# A two-helix minibinder against a DUF4760 domain-containing protein

## The starting design

The target is a DUF4760 domain-containing protein from Pasteurellaceae, and the sequence shown may be one domain of it. The binder is a 64-residue minibinder: a short leading segment, helix 1, a connecting loop and helix 2. Every structure here, and every statement about stronger or weaker binding, comes from computation; nothing has been measured.

Target sequence: MELLISNNSNEYYRKRRKAYMAMRDSGVNLTVLACALNDKNATAEQKRQNFIVLDVLNAIEFICVGIKEDLFDEAVYKRMSKSSVIKDWNTLKPYIMELRRINNNNNKLFCEFEWLATKWESE

Starting binder sequence: MKKLKRKFTKKERKEAYKKYKPIFDKFMSKYAYVGIYYKNPKDYKDVMDTFFDLLLKFLELEKK

Folding the sequences together gives this model.
Amino acid sequence: MELLISNNSNEYYRKRRKAYMAMRDSGVNLTVLACALNDKNATAEQKRQNFIVLDVLNAIEFICVGIKEDLFDEAVYKRMSKSSVIKDWNTLKPYIMELRRINNNNNKLFCEFEWLATKWESE
Amino acid sequence: MKKLKRKFTKKERKEAYKKYKPIFDKFMSKYAYVGIYYKNPKDYKDVMDTFFDLLLKFLELEKK
Repeated sequence: MELLISNNSNEYYRKRRKAYMAMRDSGVNLTVLACALNDKNATAEQKRQNFIVLDVLNAIEFICVGIKEDLFDEAVYKRMSKSSVIKDWNTLKPYIMELRRINNNNNKLFCEFEWLATKWESE
Repeated sequence: MKKLKRKFTKKERKEAYKKYKPIFDKFMSKYAYVGIYYKNPKDYKDVMDTFFDLLLKFLELEKK
């Protein structure tokens, strides 16, 4: 199920979400893709794919931050998106770990996504 | 603030943006990987507008 919190007034994000899922289902190697962020020889396709993945990641992280700061109701988000959030975390973890590594081991990158997804996975 | 609708007018967006801007600034300063959006000021604004639309939609769903 797609995130129901994606609204019709933001067709850009909805299209990015669909593109991400198509990449995921096609078997794109996400660790290799993350490495391409620092590669001056990255293909146009890799650059486009990185923008899609980071756009999706930033949106998920924003929601997770909002839950932690009591802006968003966790129970509402969980009811709508628990399985997709867990699946996305397990899919994107290699990408996130490589992103952290190439950014001087910055473990803050997407740490709220990690927090929420691992919390829901253990419940 | 007025009850939000599925599609927000420019006025409604502007008013909500002023109200919730501190939270967006906190998110952008602490949590977002902004490198892909910070090629020019327009990209930064597009990211903020996208997150703001998600916030408004989420707030409307919570009221139900």

The starting design has no settled place on the target. Its predicted position is too uncertain for any contact to be trusted, so it opens the series as the working design without a known interface. Each step below changes the working design of that moment, and a change is kept only if the prediction favors it.

## The end of helix 1, the loop and helix 2

Step 1 builds F27W + Y33P from the working design. Toward the target, the variant is predicted to be the weaker binder, and the working design stays as it was. Phe27 lies in helix 1 and Tyr33 in the loop. Neither version docks reliably, so contacts cannot explain the result. Tryptophan keeps an aromatic ring but is bulkier, while proline removes one; which change matters is unknown.

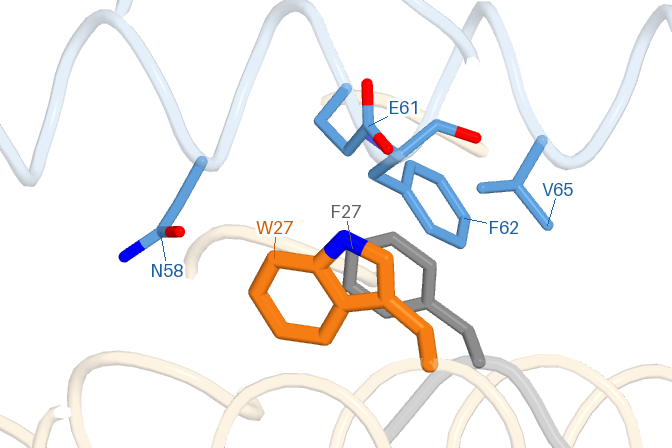
Close-up of F27W, with the old side chain in gray, the new one in orange and the target's Asn58, Glu61, Phe62 and Val65 in blue. Here and below, any dashes link polar atoms that lie close in one sampled model; only those that persist from model to model count as bonds in the text.

Step 2 scores F51I + D53Y, both in helix 2. Predicted verdict: loss. The pair is dropped. Isoleucine keeps position 51 nonpolar but gives up the ring, and tyrosine replaces a negative charge at 53 with a large aromatic group. The binder's placement remains unclear before and after, so no contact separates the two effects.

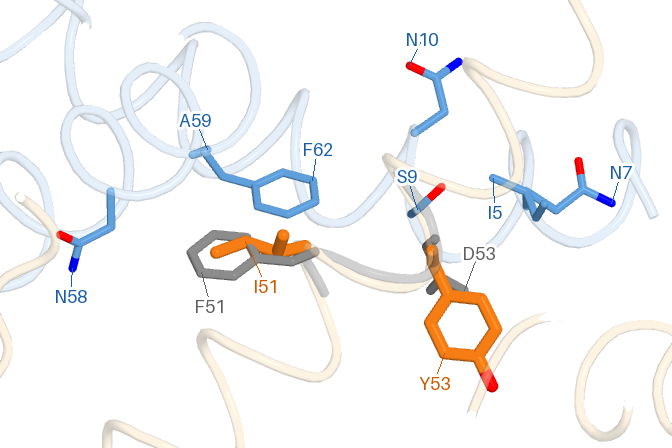
Close-up of F51I and D53Y, with the target's Ile5, Asn7, Ser9, Asn10, Asn58, Ala59 and Phe62.

Step 3 pairs Y31L in helix 1 with L54N in helix 2. Taken together, Y31L + L54N appears to disfavor binding in the prediction, and neither substitution is kept. One removes an aromatic ring and its hydroxyl; the other puts a polar side chain where a nonpolar one stood. With no dependable interface in either version, the cause stays open.

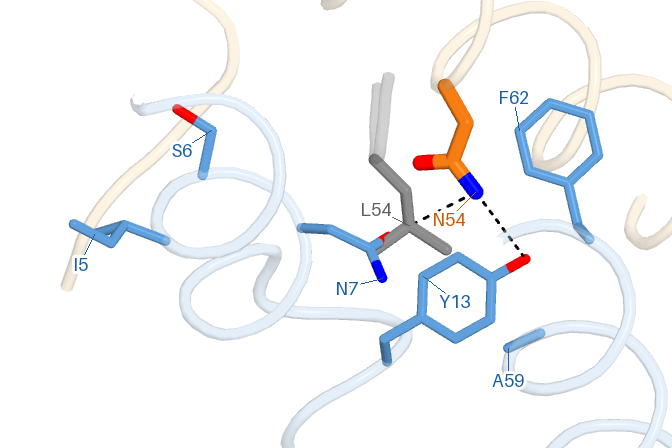
Close-up of L54N, with the target's Ile5, Ser6, Asn7, Tyr13, Ala59 and Phe62.

Step 4 builds F27E + Y31F from the working design, with both positions in helix 1. Toward the target, it is predicted to be the weaker binder, so the working design is unchanged. Glutamate brings charge to a formerly aromatic position, whereas Y31F only strips off a hydroxyl. The charge is the more drastic change, but the uncertain docking leaves its role unproven.

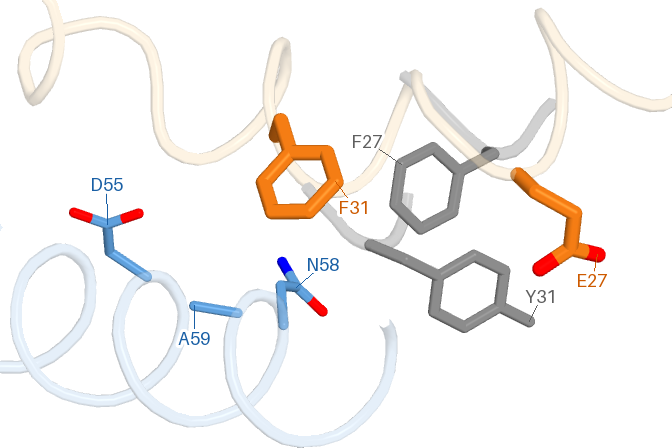
Close-up of F27E and Y31F, the old binder laid onto the new pose, with the target's Asp55, Asn58 and Ala59.

Step 5 scores F51K + D53S in helix 2. Predicted verdict: loss, and the pair is set aside. Position 51 goes from aromatic to positively charged, and position 53 loses its negative charge. Again there are no trustworthy contacts to compare, and the two effects cannot be told apart.

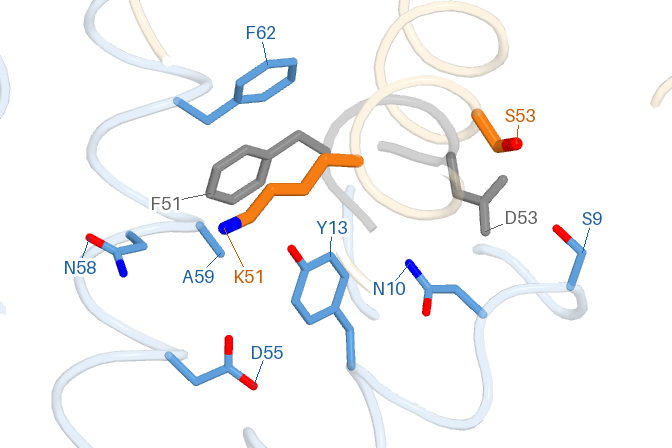
Close-up of F51K and D53S, with the target's Ser9, Asn10, Tyr13, Asp55, Asn58, Ala59 and Phe62.

## Position 23, position 51 and the binder's two ends

Step 6 combines I23F in helix 1 with F51L in helix 2. Taken together, I23F + F51L appears to favor binding by a large margin in the prediction, and it becomes the working design. The binder now has a confident position. Phe23 rests against the target's Phe62, Val65, Gly66, Glu69 and Leu71, while Leu51 meets Ala59 and Phe62. The likely reason is that both side chains offer nonpolar surface to a largely nonpolar patch, though the pair does not show which contributes more.

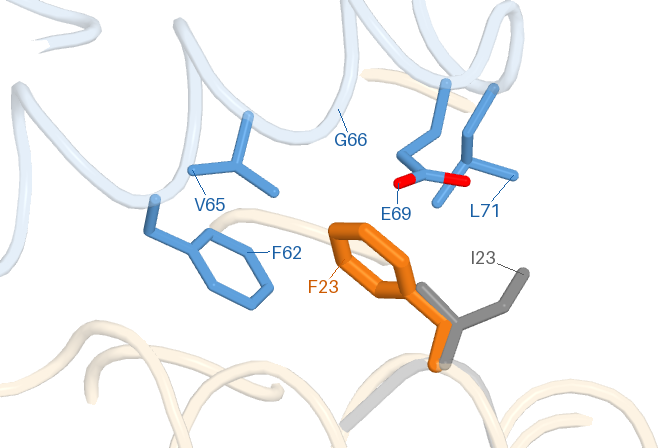
Close-up of I23F, with the target's Phe62, Val65, Gly66, Glu69 and Leu71.

Step 7 builds M1W + F23E from the working design. Toward the target, it is predicted to be far the weaker binder, and both substitutions are rejected. Met1, in the leading segment, had no lasting contact with the target. Phe23 had the five neighbors just described, and with glutamate there the confident placement disappears. A charge is probably a poor match for Phe62, Val65 and Leu71, although the contribution of Trp1 is not isolated.

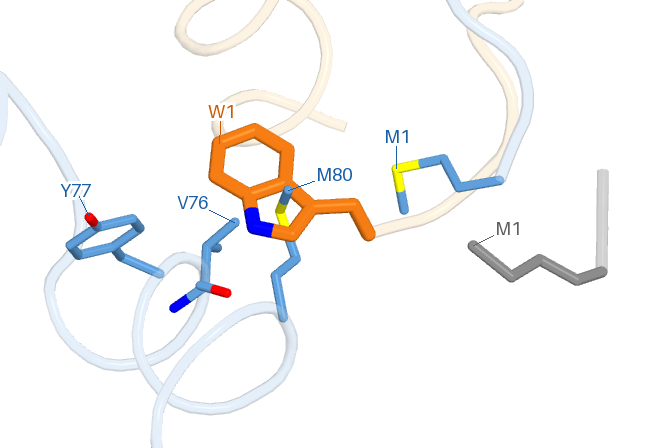
Close-up of M1W, the variant laid onto the earlier design's pose, with the target's Met1, Val76, Tyr77 and Met80.

Step 8 scores K7E + L61E. Predicted verdict: gain, and the pair is carried forward. Lys7, in the leading segment, only grazed the target's Asn7, and Glu7 has no steady contact. In helix 2, Leu61 touched Met80 alone; Glu61 reaches Val76, Arg79 and Met80, with a salt bridge to Arg79 and a hydrogen bond from its own backbone to Arg79. Opposite charges plausibly help here. The binder also shifts: Tyr20 and Phe23 gain the target's Phe72, and Phe27 gains Asn58, while Tyr31 loses Glu112 and Glu62 loses Asp73.

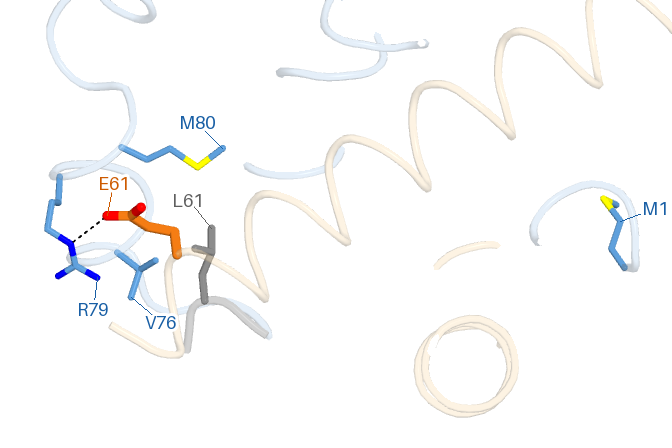
Close-up of L61E, with the target's Met1, Val76, Arg79 and Met80.

## Helix 1 and its partners in helix 2

Step 9 pairs Y20L in helix 1 with D46E in helix 2. Taken together, Y20L + D46E appears to disfavor binding strongly in the prediction, and the working design stands. Tyr20 had lain against the target's Leu71 and Phe72, and Asp46 had formed a salt bridge with Arg16. The variant has no reliable placement. Loss of the aromatic ring at 20 may contribute; glutamate keeps the charge at 46, so charge alone is no explanation there.

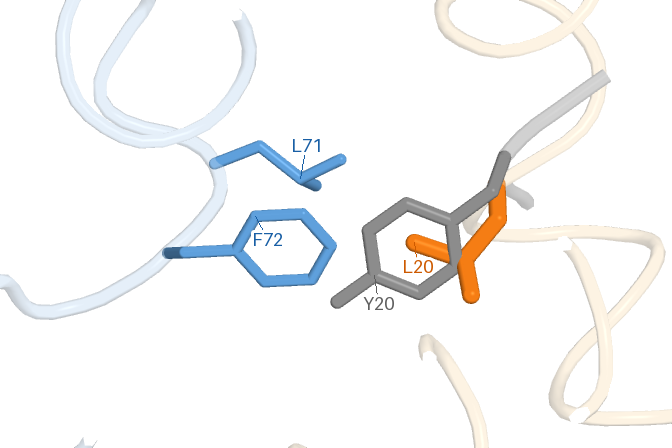
Close-up of Y20L, with the target's Leu71 and Phe72.

Step 10 builds F23M + F52H from the working design. Toward the target, it is predicted to be far the weaker binder, and neither substitution is kept. Phe23 had covered Phe62, Val65, Gly66, Leu71 and Phe72, whereas Phe52, in helix 2, had no lasting contact. With methionine at 23, nonpolar character remains but the ring is gone, which suggests that aromaticity matters there. His52 could also contribute.

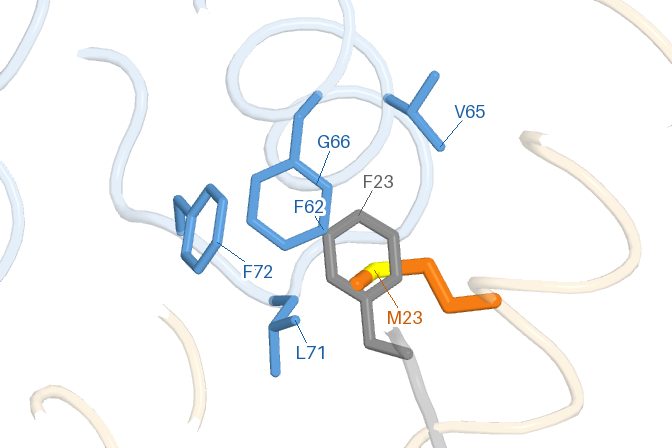
Close-up of F23M, with the target's Phe62, Val65, Gly66, Leu71 and Phe72.

Step 11 scores K10R + K30M, both in helix 1. Predicted verdict: large loss, so the pair is discarded. Lys10 had only a faint contact with the target's Asn7, and Lys30 had none that lasted. K10R preserves positive charge and K30M removes it, yet the contacts do not explain why the confident placement vanishes.

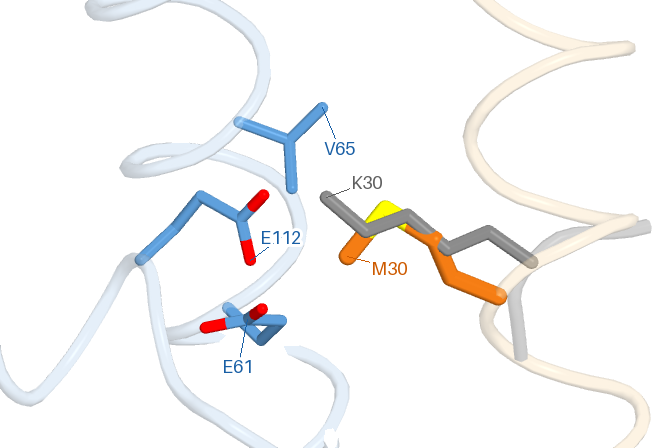
Close-up of K30M, with the target's Glu61, Val65 and Glu112.

Step 12 pairs F27Q in helix 1 with K57Q in helix 2. Taken together, F27Q + K57Q appears to disfavor binding strongly in the prediction, and the working design is retained. Phe27 had met Asn58, Glu61, Phe62 and Val65, while the side chain of Lys57 had hydrogen-bonded to the backbone of Asn10. Neither contact can be confirmed in the variant. Polar glutamine is probably a poorer partner for Phe62 and Val65, but the change at 57 is not separated from it.

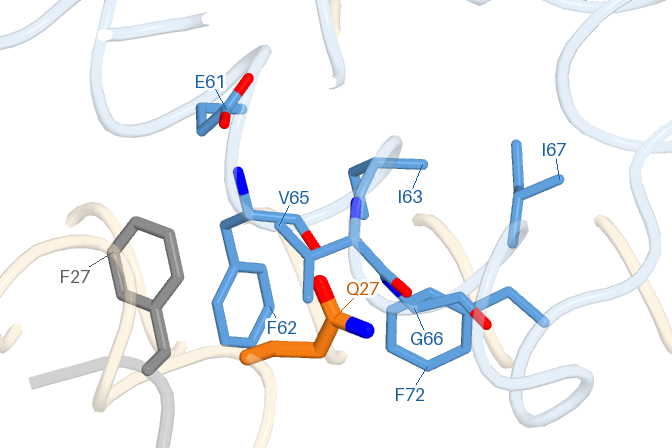
Close-up of F27Q, the variant laid onto the earlier design's pose, with the target's Glu61, Phe62, Ile63, Val65, Gly66, Ile67 and Phe72.

## The loop and the first turns of helix 2

Step 13 builds Y33M + D46S from the working design. Toward the target, it is predicted to be the stronger binder, and it becomes the new working design. In the loop, Tyr33 touched Leu109; Met33 touches Asn103 as well. In helix 2, Asp46 gives up its salt bridge with Arg16, and Ser46 hydrogen-bonds to Arg16 and Asp55 instead. Nearby, the binder's Tyr37 gains contact with the target's Leu37 and hydrogen bonds to Asn38 and Asn103, but loses Leu54. Tyr17 loses Met1, and Phe24 loses Phe62. The added polar contacts may outweigh these losses, without showing which substitution matters more.

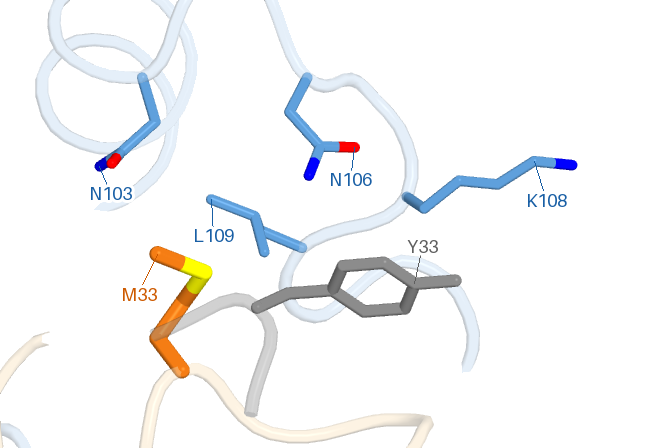
Close-up of Y33M, with the target's Asn103, Asn106, Lys108 and Leu109.

Step 14 scores a single substitution, V47L, in helix 2. Predicted verdict: gain, and V47L is carried forward. Val47 touched the target's Asp55 and Asn58; the larger Leu47 keeps only Asn58, so its direct contacts do not account for the improvement. Elsewhere, Arg13 gains Asn7, Tyr17 gains Leu4 and Phe24 regains Phe62, while Met48 loses Leu3, Thr50 loses Arg16 and Leu54 loses Ile60. The benefit may come through this wider resettling.

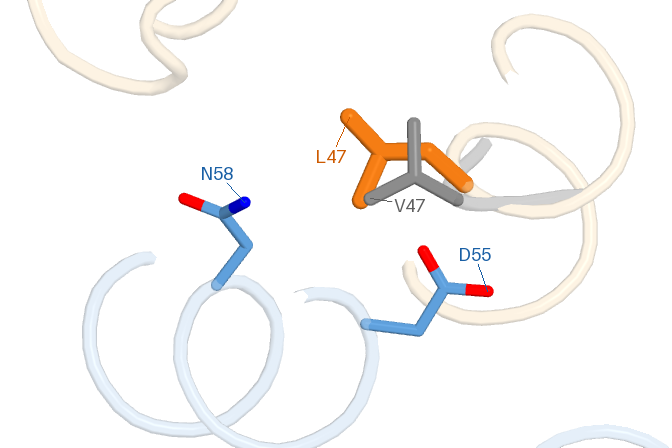
Close-up of V47L, with the target's Asp55 and Asn58.

## Helix 1 revisited, with positions 5 and 48

Step 15 pairs K5N in the leading segment with Y31L in helix 1. Taken together, K5N + Y31L appears to disfavor binding strongly in the prediction, and the working design is unchanged. Position 5 has no steady contact either way. Tyr31 had rested on the target's Val65; Leu31 meets Asn58 instead. The binder shifts, and Arg13 loses Asn7, Tyr17 loses Leu4 and Tyr20 loses Phe72. Losing the ring at 31 may be part of the cause.

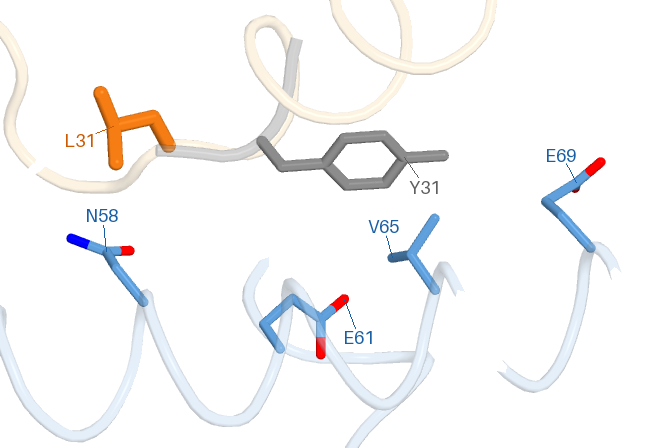
Close-up of Y31L, with the target's Asn58, Glu61, Val65 and Glu69.

Step 16 builds F23I + M48Y from the working design. Toward the target, it is predicted to be far the weaker binder, and both substitutions are rejected. Ile23 keeps Phe62 and Leu71 but loses Val65, Gly66 and Phe72, consistent with its smaller, non-aromatic side chain. In helix 2, Tyr48 keeps Leu4 and adds Met1. New contacts from Arg6, Lys10 and Arg13 to the target's first loop do not rescue the prediction; Tyr17 and Phe52 lose Leu4, and Leu51 loses Asn58.

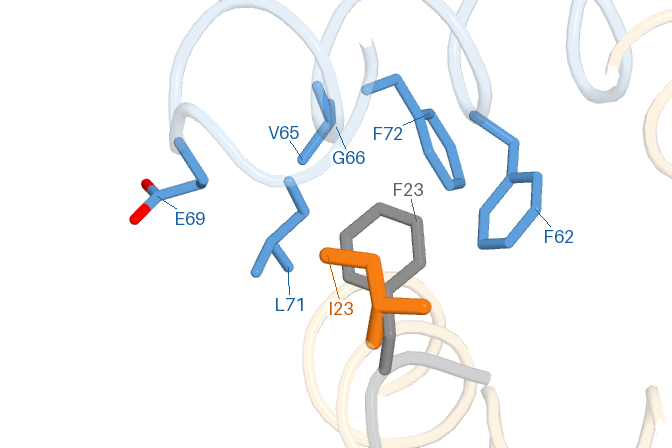
Close-up of F23I, with the target's Phe62, Val65, Gly66, Glu69, Leu71 and Phe72.

## The final design

The best design overall is the one reached with V47L. It is predicted to be far stronger than the starting design, and its modelled interface is confident. It carries I23F, F51L, K7E, L61E, Y33M, D46S and V47L.

Final binder sequence: MKKLKREFTKKERKEAYKKYKPFFDKFMSKYAMVGIYYKNPKDYKSLMDTLFDLLLKFLEEEKK

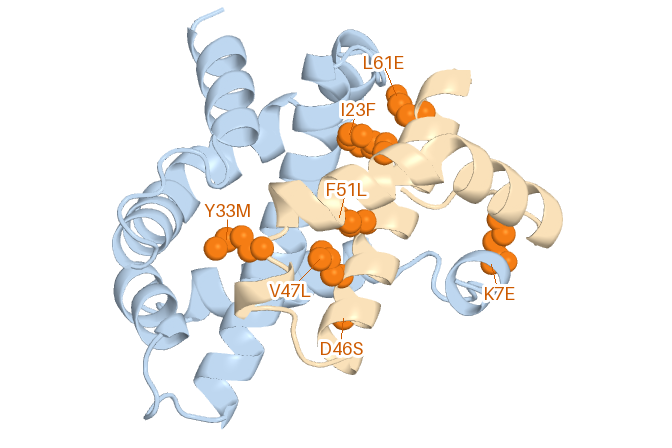
The whole final complex, with the target in pale blue, the binder in pale orange and the side chains that differ from the start as orange spheres.

## What this target wants from a binder

The predictions favor an aromatic face on helix 1, set against the target's Phe62, Val65, Leu71 and Phe72. Phenylalanine at 23 has the strongest support: it arrives with a large gain, and glutamate, methionine and isoleucine all accompany large losses. Phenylalanine at 27 and tyrosine at 20 and 31 also look worth keeping. Even tryptophan at 27 and phenylalanine at 31 come with losses, so an aromatic ring alone may not suffice. All these tests involve pairs, which limits certainty.

On helix 2, nonpolar leucines at 51 and 54 suit the surface around Ala59, while Asp53 can hydrogen-bond through its side chain to the backbone of Tyr12 and Tyr13. Glutamate at 61 suits Arg79, and serine at 46 can engage Arg16 and Asp55. In the loop, methionine at 33 fits beside Leu109. Leucine at 47 is the only substitution here supported in isolation.

The predictions advise against charge or lost aromaticity at 23, and against polar replacements at 27. They also urge caution with positions that barely meet the target: K10R + K30M is predicted to be costly for reasons the contacts do not reveal.